# Designing a nanobody against a zinc-finger domain-containing protein

The target is a transcription factor zinc-finger domain-containing protein from Halodesulfovibrio spirochaetisodalis.

Target sequence: MVKYIEIEKSGQIYCSDCEQGWIKKFFLKKIKKDIFVCDECESLWFSLKGIILEQSDFFTGYLKRKGYITTEGFDDWDSILEDGDYVNFDEIKDFVEKHKIKVVVLE

Starting nanobody, numbered sequentially along the chain: QVQLVETGGGLVQTGGSLRLSCKASGRTDDIYRMGWFRQAPGKERDFVAKIEYGDDSTTYADSVKGRFTISRDNASNMVYLLMNNLKPEDTAVYYCAAVVYDEGLRRGFRRSVYWGQGTQVTVSS

Modelled complex:
């Protein structure tokens, strides 16, 4: 469990692993589920609560390990992923409050 | 969008040579990787060779190393596959593929892969 989360004023959530990227939602078509990925370091979580509670995976590594993409690099990403929006703090606000996680607003 | 057209396929004897060509047109400025794949009847599409536009590094499937050479010509938007010492097991439809640059995950641009319609290569024994 992370000790605190950092957010932009507009609500984007900074990645706890690299502190530079924001967490973006994608729909992973092969498993028909949302996943959550840092847009800089590619840390990967499988749930909104997991961003706080769970150790991240590595996005490209996970996809390769599952056989969803190849090492040659000719995968049709539109057939694998559907882009969603950046996660907004409002989506996890109640959970953050319940667990008393410190929120730091960055400039 | 990118369109790819393969040419140069045909019938050739074992031990022979062919050069396949792939012409890219459309939004070609953002291509950063080109490659060749092949598909024999009833089989999956297999990787053959790729070339990275950044440093022109090449990678080959083990089955074609030393026999096939991928190259490109920036001025003409052409990618080539020179196939030497052809064997009956090289018989397949050969497809050209292009990967178009995306700006990573941040901007929502995804990598796109475009495929040609293929050209038949038949190697007779």
């Amino acid at each position: 469990m992370v000790k605190y989360i950092e957010i932009e004023k507009s609500g984007q959530i900074y990645c706890s692993d690299c502190e530079q990227g924001w967490i973006k939602k994608f729909f992973l078509k092969k498993i028909k589920k949302d996943i959550f990925v840092c847009d800089e370091c590619e840390s990967l979580w499988f749930s909104l609560k997991g961003i706080i509670l769970e150790q991240s995976d590595f996005f490209t590594g996970y996809l390769k390990r599952k056989g969803y993409i190849t090492t040659e690099g000719f995968d049709d990403w539109d057939s694998i992923l559907e882009d969603g929006d950046y996660v907004n703090f409002d989506e996890i606000k109640d959970f953050v409050e319940k667990h008393k996680i410190k929120v730091v607003v960055l400039e | 969008q990118v369109q790819l057209v393969e040419t140069g396929g045909g019938l050739v004897q074992t031990g022979g040579s062919l050069r396949l060509s792939c012409k890219a047109s459309g939004r070609t400025d953002d291509i950063y990787r080109m490659g060749w794949f092949r598909q024999a009847p009833g089989k999956e599409r297999d990787f053959v060779a790729k070339i990275e536009y950044g440093d022109d590094s090449t990678t080959y499937a083990d089955s074609v190393k030393g026999r096939f050479t991928i190259s490109r010509d920036n001025a003409s938007n052409m990618v080539y596959l020179l196939m030497n010492n052809l064997k009956p097991e090289d018989t397949a439809v050969y497809y050209c593929a292009a990967v178009v640059y995306d700006e990573g995950l941040r901007r929502g641009f995804r990598r796109s892969v475009y495929w040609g319609q293929g050209t038949q290569v038949t190697v007779s024994s």

Every structure and binding outcome described here comes from a computer prediction, and none has been measured.

## What do phenylalanine in place of the nanobody's Val99 and methionine in place of its Arg111 do?

Predicted binding is weaker than for the starting nanobody, which serves as our reference. Both mutations make CDR3 more hydrophobic, one adding a ring and the other removing a charge. The model cannot place either nanobody reliably on the target, so contacts offer no explanation. The reference stays.

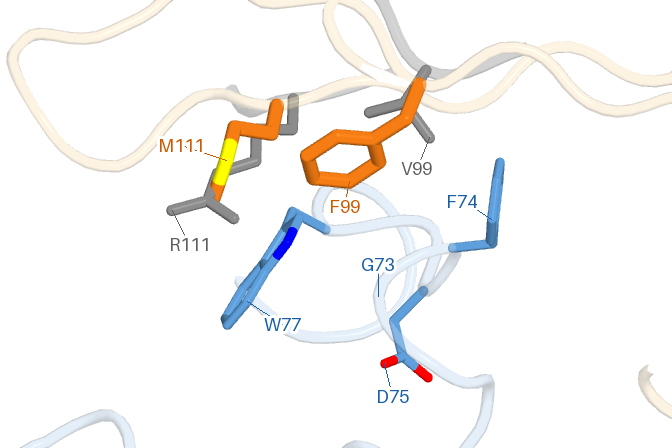
Phenylalanine in place of Val99 and methionine in place of Arg111, near target Gly73, Phe74, Asp75 and Trp77, with old side chains gray, new ones orange and target residues blue. Only one of the repeated predictions is pictured each time, with dashes for its possible hydrogen bonds; the text counts only contacts that most of the models share.

## What about alanine in place of Val99 and isoleucine in place of Arg110?

Predicted affinity is essentially unchanged. This candidate shortens one CDR3 side chain and makes another nonpolar, but its position on the target remains uncertain. Neither mutation is kept.

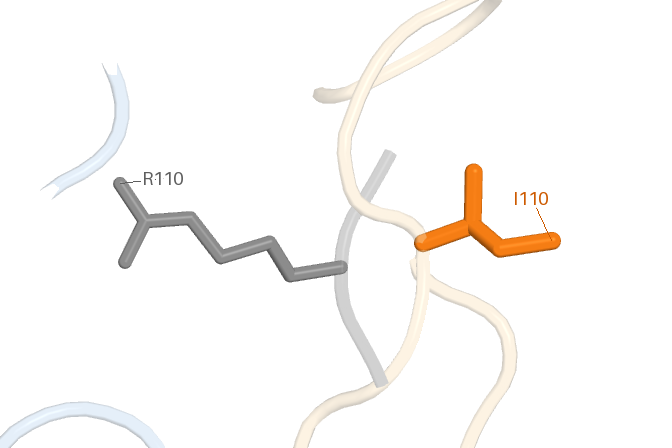
Isoleucine in place of Arg110, with the old binder laid onto the new pose and no target residue close enough to draw.

## How does proline in place of Arg111 fare?

The candidate is more likely to bind, by the model, and becomes the reference. It settles into a defined pose, with Pro111 of CDR3 resting against Trp77 in a short target helix. Proline rings sit well against aromatic faces, and they also restrict the backbone. The gain plausibly comes from both that contact and a better-organized loop.

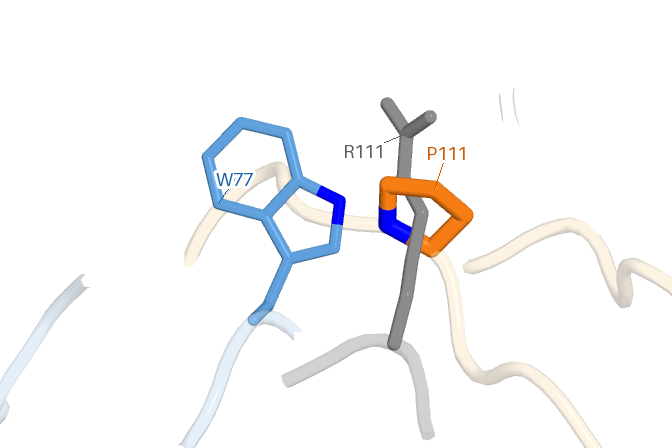
Proline in place of Arg111, beside target Trp77.

## What comes of leucine in place of Gly35, threonine in place of Leu105 and valine in place of Arg107?

Predicted affinity falls sharply, and the pose becomes unreliable. In the reference, CDR3 residues Leu105 and Arg107 make no lasting contact, while Gly35 of CDR1 grazes the target's Phe74. Leucine may crowd that ring, though this candidate cannot separate the three mutations. All are dropped.

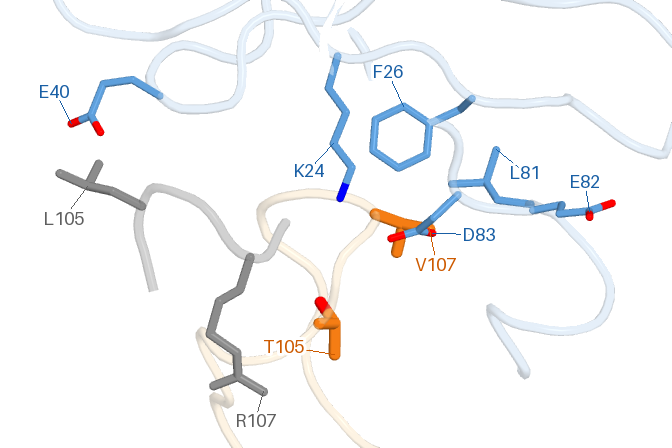
Valine in place of Arg107 and threonine in place of Leu105, laid onto the earlier pose near target Lys24, Phe26, Glu40, Leu81, Glu82 and Asp83.

## Does tyrosine in place of Phe109 change anything?

Predicted binding stays about level. In CDR3, Phe109 leans on the target's Phe59. Tyrosine instead lies against the target's Asp39 and Glu40 and forms a hydrogen bond to the Glu40 backbone. The polar contact seems to offset the lost aromatic one, and phenylalanine is retained.

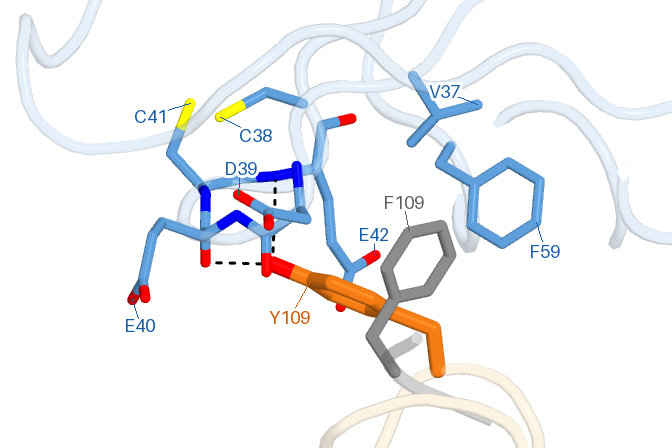
Tyrosine in place of Phe109, with target Val37 through Glu42 and Phe59.

## What happens with methionine in place of Arg110, leucine in place of Pro111 and histidine in place of Val113?

This candidate is expected to be a much weaker binder, and the model can no longer position it. All three original CDR3 residues touch the target. Arg110 forms salt bridges with the target's Asp78 and Asp83 and joins Pro111 against its Trp77, while Val113 meets its Phe74. Giving up proline's stiffness may contribute, but several contacts are disturbed together. The reference stands.

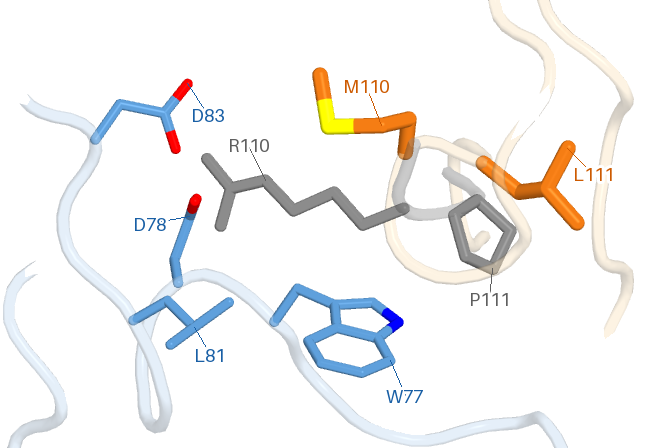
Methionine in place of Arg110 and leucine in place of Pro111, near target Trp77, Asp78, Leu81 and Asp83.

## What do alanine in place of Val99, arginine in place of Gly104 and threonine in place of Leu105 bring?

Predicted affinity rises, and all three CDR3 mutations enter the reference. Where Gly104 had no stable partner, arginine lies against the target's Asp83, forms a salt bridge with it, and hydrogen bonds through its backbone to the target's Lys24. Thr105, replacing an unengaged leucine, brushes the target's Phe26 and Asp39. Ala99 touches the target's Phe74 more lightly than valine did.

Nearby, the nanobody's Arg106 and Arg107 gain backbone-to-backbone hydrogen bonds with the target's Asp39, and Arg107 meets its Glu40. The loop appears better seated on this acidic surface, although no single mutation can take the credit.

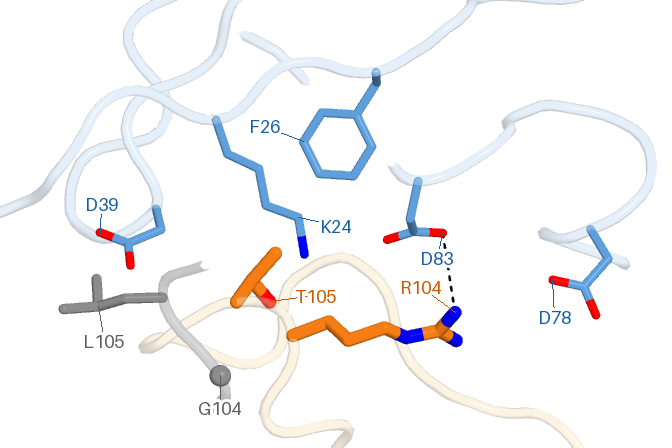
Arginine in place of Gly104 and threonine in place of Leu105, with the old binder laid onto the new pose, near target Lys24, Phe26, Asp39, Asp78 and Asp83.

## How does threonine in place of Lys50 turn out?

Predicted binding is weaker, so lysine stays. From CDR2, Lys50 reaches the backbone of the target's Thr71 and Glu72 with hydrogen bonds and lies along its Glu72 and Phe74. Threonine, probably too short, keeps only the Phe74 contact.

The changes spread further. The nanobody's Arg33 loses its hydrogen bond to the target's Gly73, and Arg106 and Arg107 lose their backbone pairing with the target's Asp39. A new bond from Arg110 to the backbone of the target's Leu81 apparently cannot compensate.

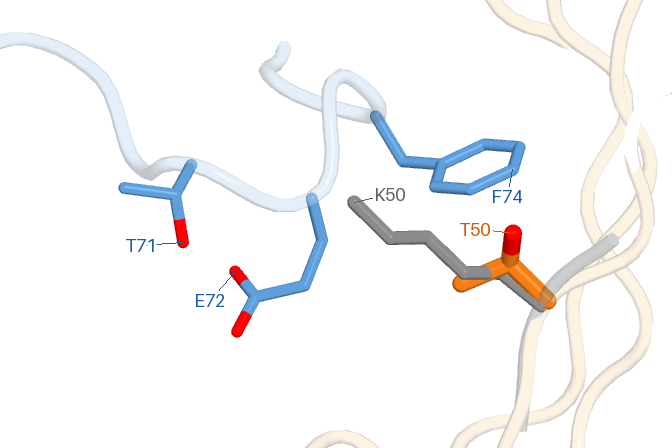
Threonine in place of Lys50, beside target Thr71, Glu72 and Phe74.

## What about isoleucine in place of Gly35 and isoleucine in place of Arg106?

The candidate is far less likely to bind, by the model, and has no dependable pose. Arg106 in CDR3 had formed a salt bridge with the target's Asp39 and a hydrogen bond to its Gln20 backbone, neither of which an isoleucine side chain can make. Position 35 again gains bulk near the target's Phe74. Either could be responsible, and neither is kept.

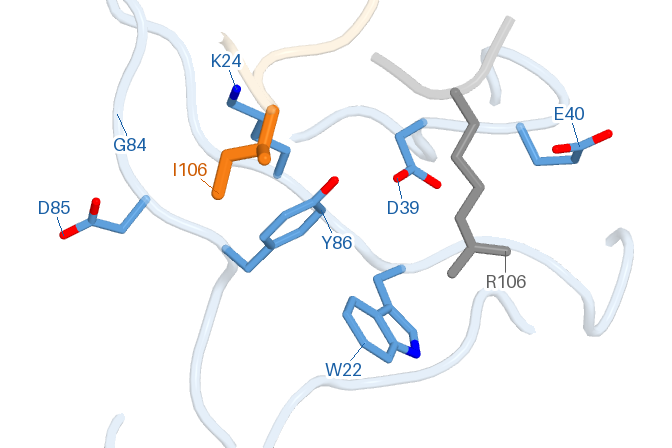
Isoleucine in place of Arg106, laid onto the earlier pose near target residues including Trp22, Lys24, Asp39, Glu40 and Tyr86.

## Where do arginine in place of Thr105 and asparagine in place of Arg110 lead?

Predicted affinity falls. Arg105 trades threonine's light contacts for a salt bridge with the target's Asp78. Asn110 still touches the target's Trp77 but gives up the salt bridges to its Asp78 and Asp83. The nanobody's Arg104 also loses its hold on the target's Lys24 and Asp83. Moving the charge along CDR3 seems to unseat this neighbor, and the reference is unchanged.

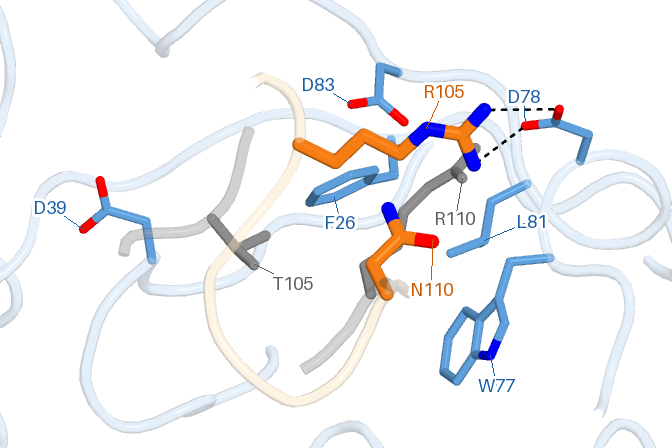
Asparagine in place of Arg110 and arginine in place of Thr105, near target Phe26, Asp39, Trp77, Asp78, Leu81 and Asp83.

## What is the effect of serine in place of Asp30?

Predicted binding hardly moves. Neither side chain at this CDR1 position engages the target. Elsewhere, the nanobody's framework residue Phe37 gains a contact with the target's Thr71, while Lys50 loses its hydrogen bond to that residue. Aspartate stays.

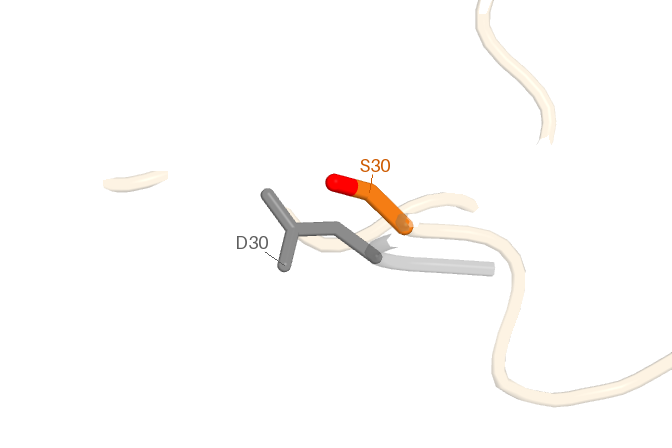
Serine in place of Asp30, with no target residue close enough to draw.

## And tryptophan in place of Tyr53?

The candidate is about as likely to bind as the reference, by the model, and is not adopted. Like tyrosine, the larger ring finds no lasting partner from this CDR2 position. The nanobody's Arg107 loses its backbone bond to the target's Asp39, at little apparent cost.

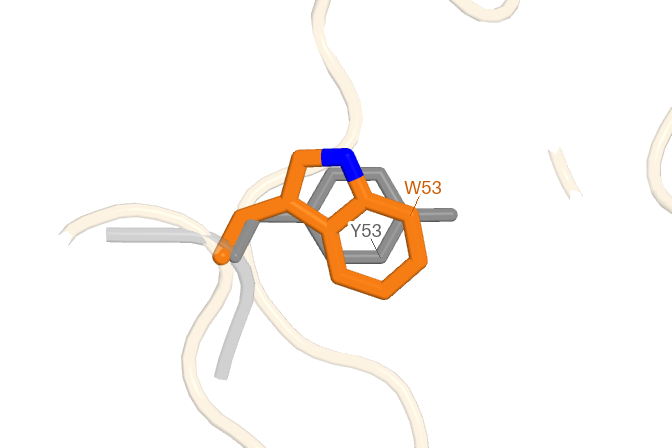
Tryptophan in place of Tyr53, with no target residue close enough to draw.

## What do threonine in place of Met34 and isoleucine in place of Arg110 do?

Predicted binding is much stronger, and this candidate becomes the reference. Ile110 gives up arginine's salt bridges with the target's Asp78 and Asp83 but nestles among its Phe26, Phe59 and Trp77, an aromatic cluster suited to a branched hydrophobic side chain. The nanobody's Thr105 also settles against the target's Asp39. In CDR1, Thr34 only skims the target's Phe74, as methionine did.

The contacts point toward Ile110, though the two mutations are not tested separately. The same isoleucine brought no gain in the early candidate with Ala99, so it may need the loop arrangement established since then.

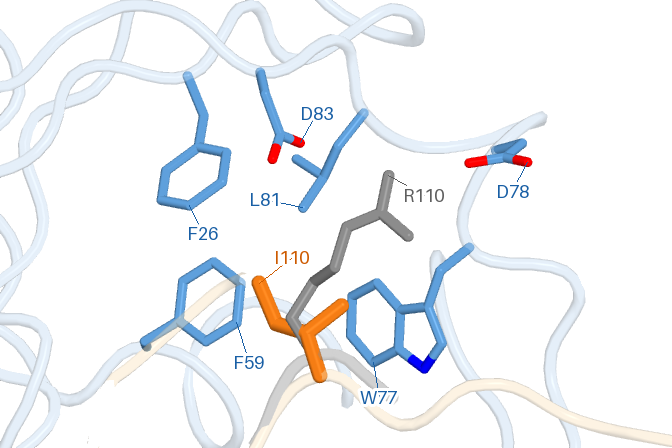
Isoleucine in place of Arg110, with target Phe26, Phe59, Trp77, Asp78, Leu81 and Asp83.

## How do serine in place of Asp30, tryptophan in place of Tyr53 and tyrosine in place of Ser112 fare?

Predicted affinity drops steeply, and the model loses the pose. None of the original residues holds on to the target. The first two mutations were each neutral on the previous reference, so suspicion falls on Tyr112, whose bulk might disturb CDR3 between Pro111 and Val113. A combined effect is also possible. The candidate is set aside.

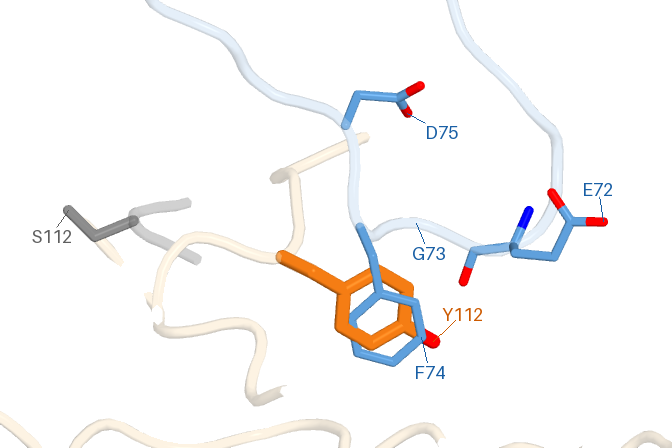
Tyrosine in place of Ser112, laid onto the earlier pose near target Glu72, Gly73, Phe74 and Asp75.

## What comes of histidine in place of Arg33, valine in place of Thr34 and valine in place of Arg106?

Predicted affinity holds roughly steady, and the reference stays. In CDR1, His33 preserves arginine's hydrogen bond to the backbone of the target's Gly73 and its contact with Phe74, which Val34 still just grazes. The nanobody's Lys50 loses its bond to the target's Thr71.

Val106 gives up arginine's contacts with the target's Gln20 and Trp22 and the Asp39 salt bridge, yet keeps the backbone pairing with Asp39 and lies against Asp39 and Glu40. The main chain may matter more here than the charge.

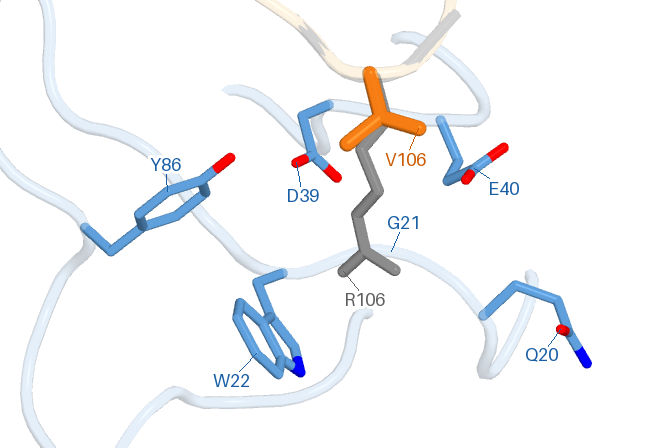
Valine in place of Arg106, near target Gln20, Gly21, Trp22, Asp39, Glu40 and Tyr86.

## What does leucine in place of Gly35 do alone?

The candidate is expected to be a far weaker binder, has no reliable pose, and is dropped. This time the CDR1 mutation is isolated. Glycine lies just within reach of the target's Phe74, and its lack of a side chain probably leaves room for that ring. Crowding would also fit both earlier candidates with leucine or isoleucine here.

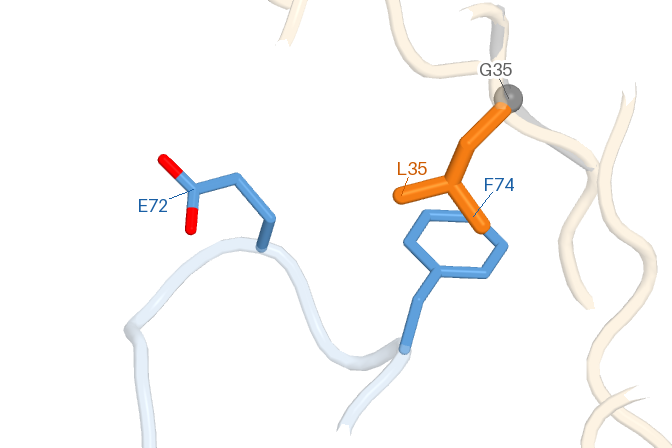
Leucine in place of Gly35, laid onto the earlier pose near target Glu72 and Phe74.

## How about glycine in place of Arg107?

Predicted binding is about the same. Glycine loses arginine's salt bridge with the target's Glu42, along with its hydrogen bond and contact with Glu40. The backbone bond to the target's Asp39 survives, suggesting that this side chain of CDR3 is largely dispensable. With nothing gained, arginine remains.

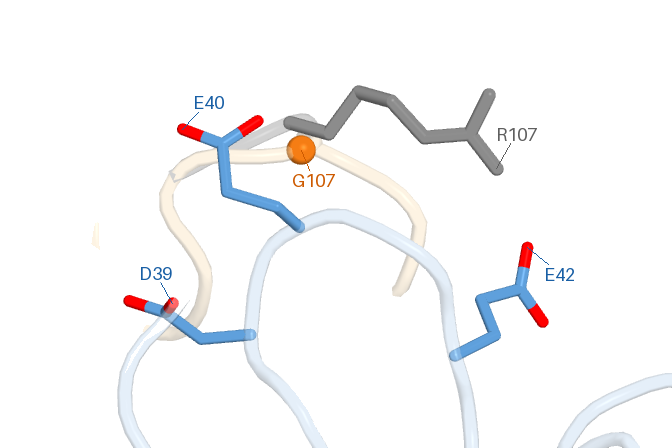
Glycine in place of Arg107, beside target Asp39, Glu40 and Glu42.

## What happens with alanine in place of Arg33, lysine in place of Arg106 and glycine in place of Ile110?

Predicted binding is much weaker, and the pose becomes uncertain. Alanine cannot supply a side-chain hydrogen bond to the target's Gly73, and glycine leaves nothing to fill the space among its Phe26, Phe59 and Trp77. Lysine keeps the charge at a position that tolerated valine, so the other two mutations are likelier causes, though neither is isolated. The reference is kept.

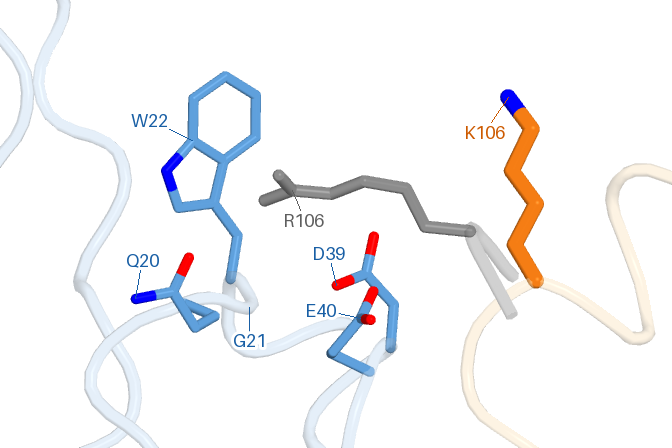
Lysine in place of Arg106, laid onto the earlier pose near target Gln20, Gly21, Trp22, Asp39 and Glu40.

## What does this target want from a binder?

The best design carries Thr34, Ala99, Arg104, Thr105, Ile110 and Pro111. It is expected to be a much stronger binder than the starting nanobody, and its modelled interface is well defined.

Final sequence: QVQLVETGGGLVQTGGSLRLSCKASGRTDDIYRTGWFRQAPGKERDFVAKIEYGDDSTTYADSVKGRFTISRDNASNMVYLLMNNLKPEDTAVYYCAAAVYDERTRRGFIPSVYWGQGTQVTVSS

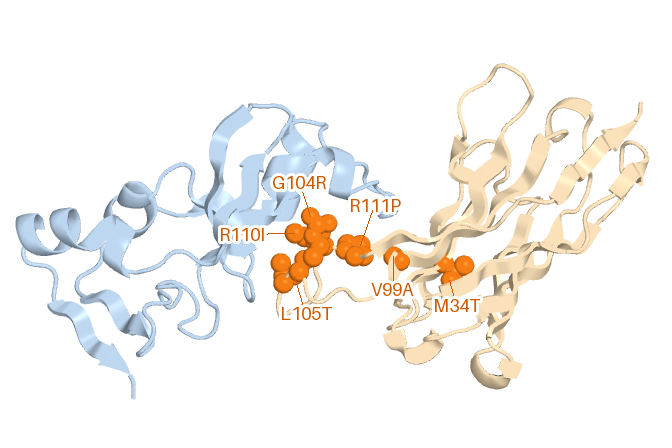
The final complex, with the target pale blue, the nanobody pale orange and the side chains that differ from the start as orange spheres.

The predictions favor nonpolar contact with the target's aromatic cluster. The nanobody's Ile110 meets the target's Phe26, Phe59 and Trp77, with Pro111 also against Trp77 and an aromatic residue at 109 alongside.

They also favor a close fit around the target's Phe74, lined by the nanobody's Phe37, Ala97 and Val113, with glycine at 35 apparently making room. Long, positive Lys50 and a hydrogen bond donor at 33, arginine or histidine, hold the backbone of the target's Thr71 to Gly73.

On the acidic surface, the favored design has Arg104 reaching the target's Asp78 and Asp83, a small threonine at 105, and the backbone of 106 and 107 paired with the target's Asp39. The side chains at 106 and 107 look more replaceable, as do those at 30 and 53.

The predictions argue against bulk at 35 and a short side chain at 50. Less certainly, since those mutations come in groups, they discourage a large ring at 112, losing Pro111, glycine at 110, and moving arginine from 110 to 105.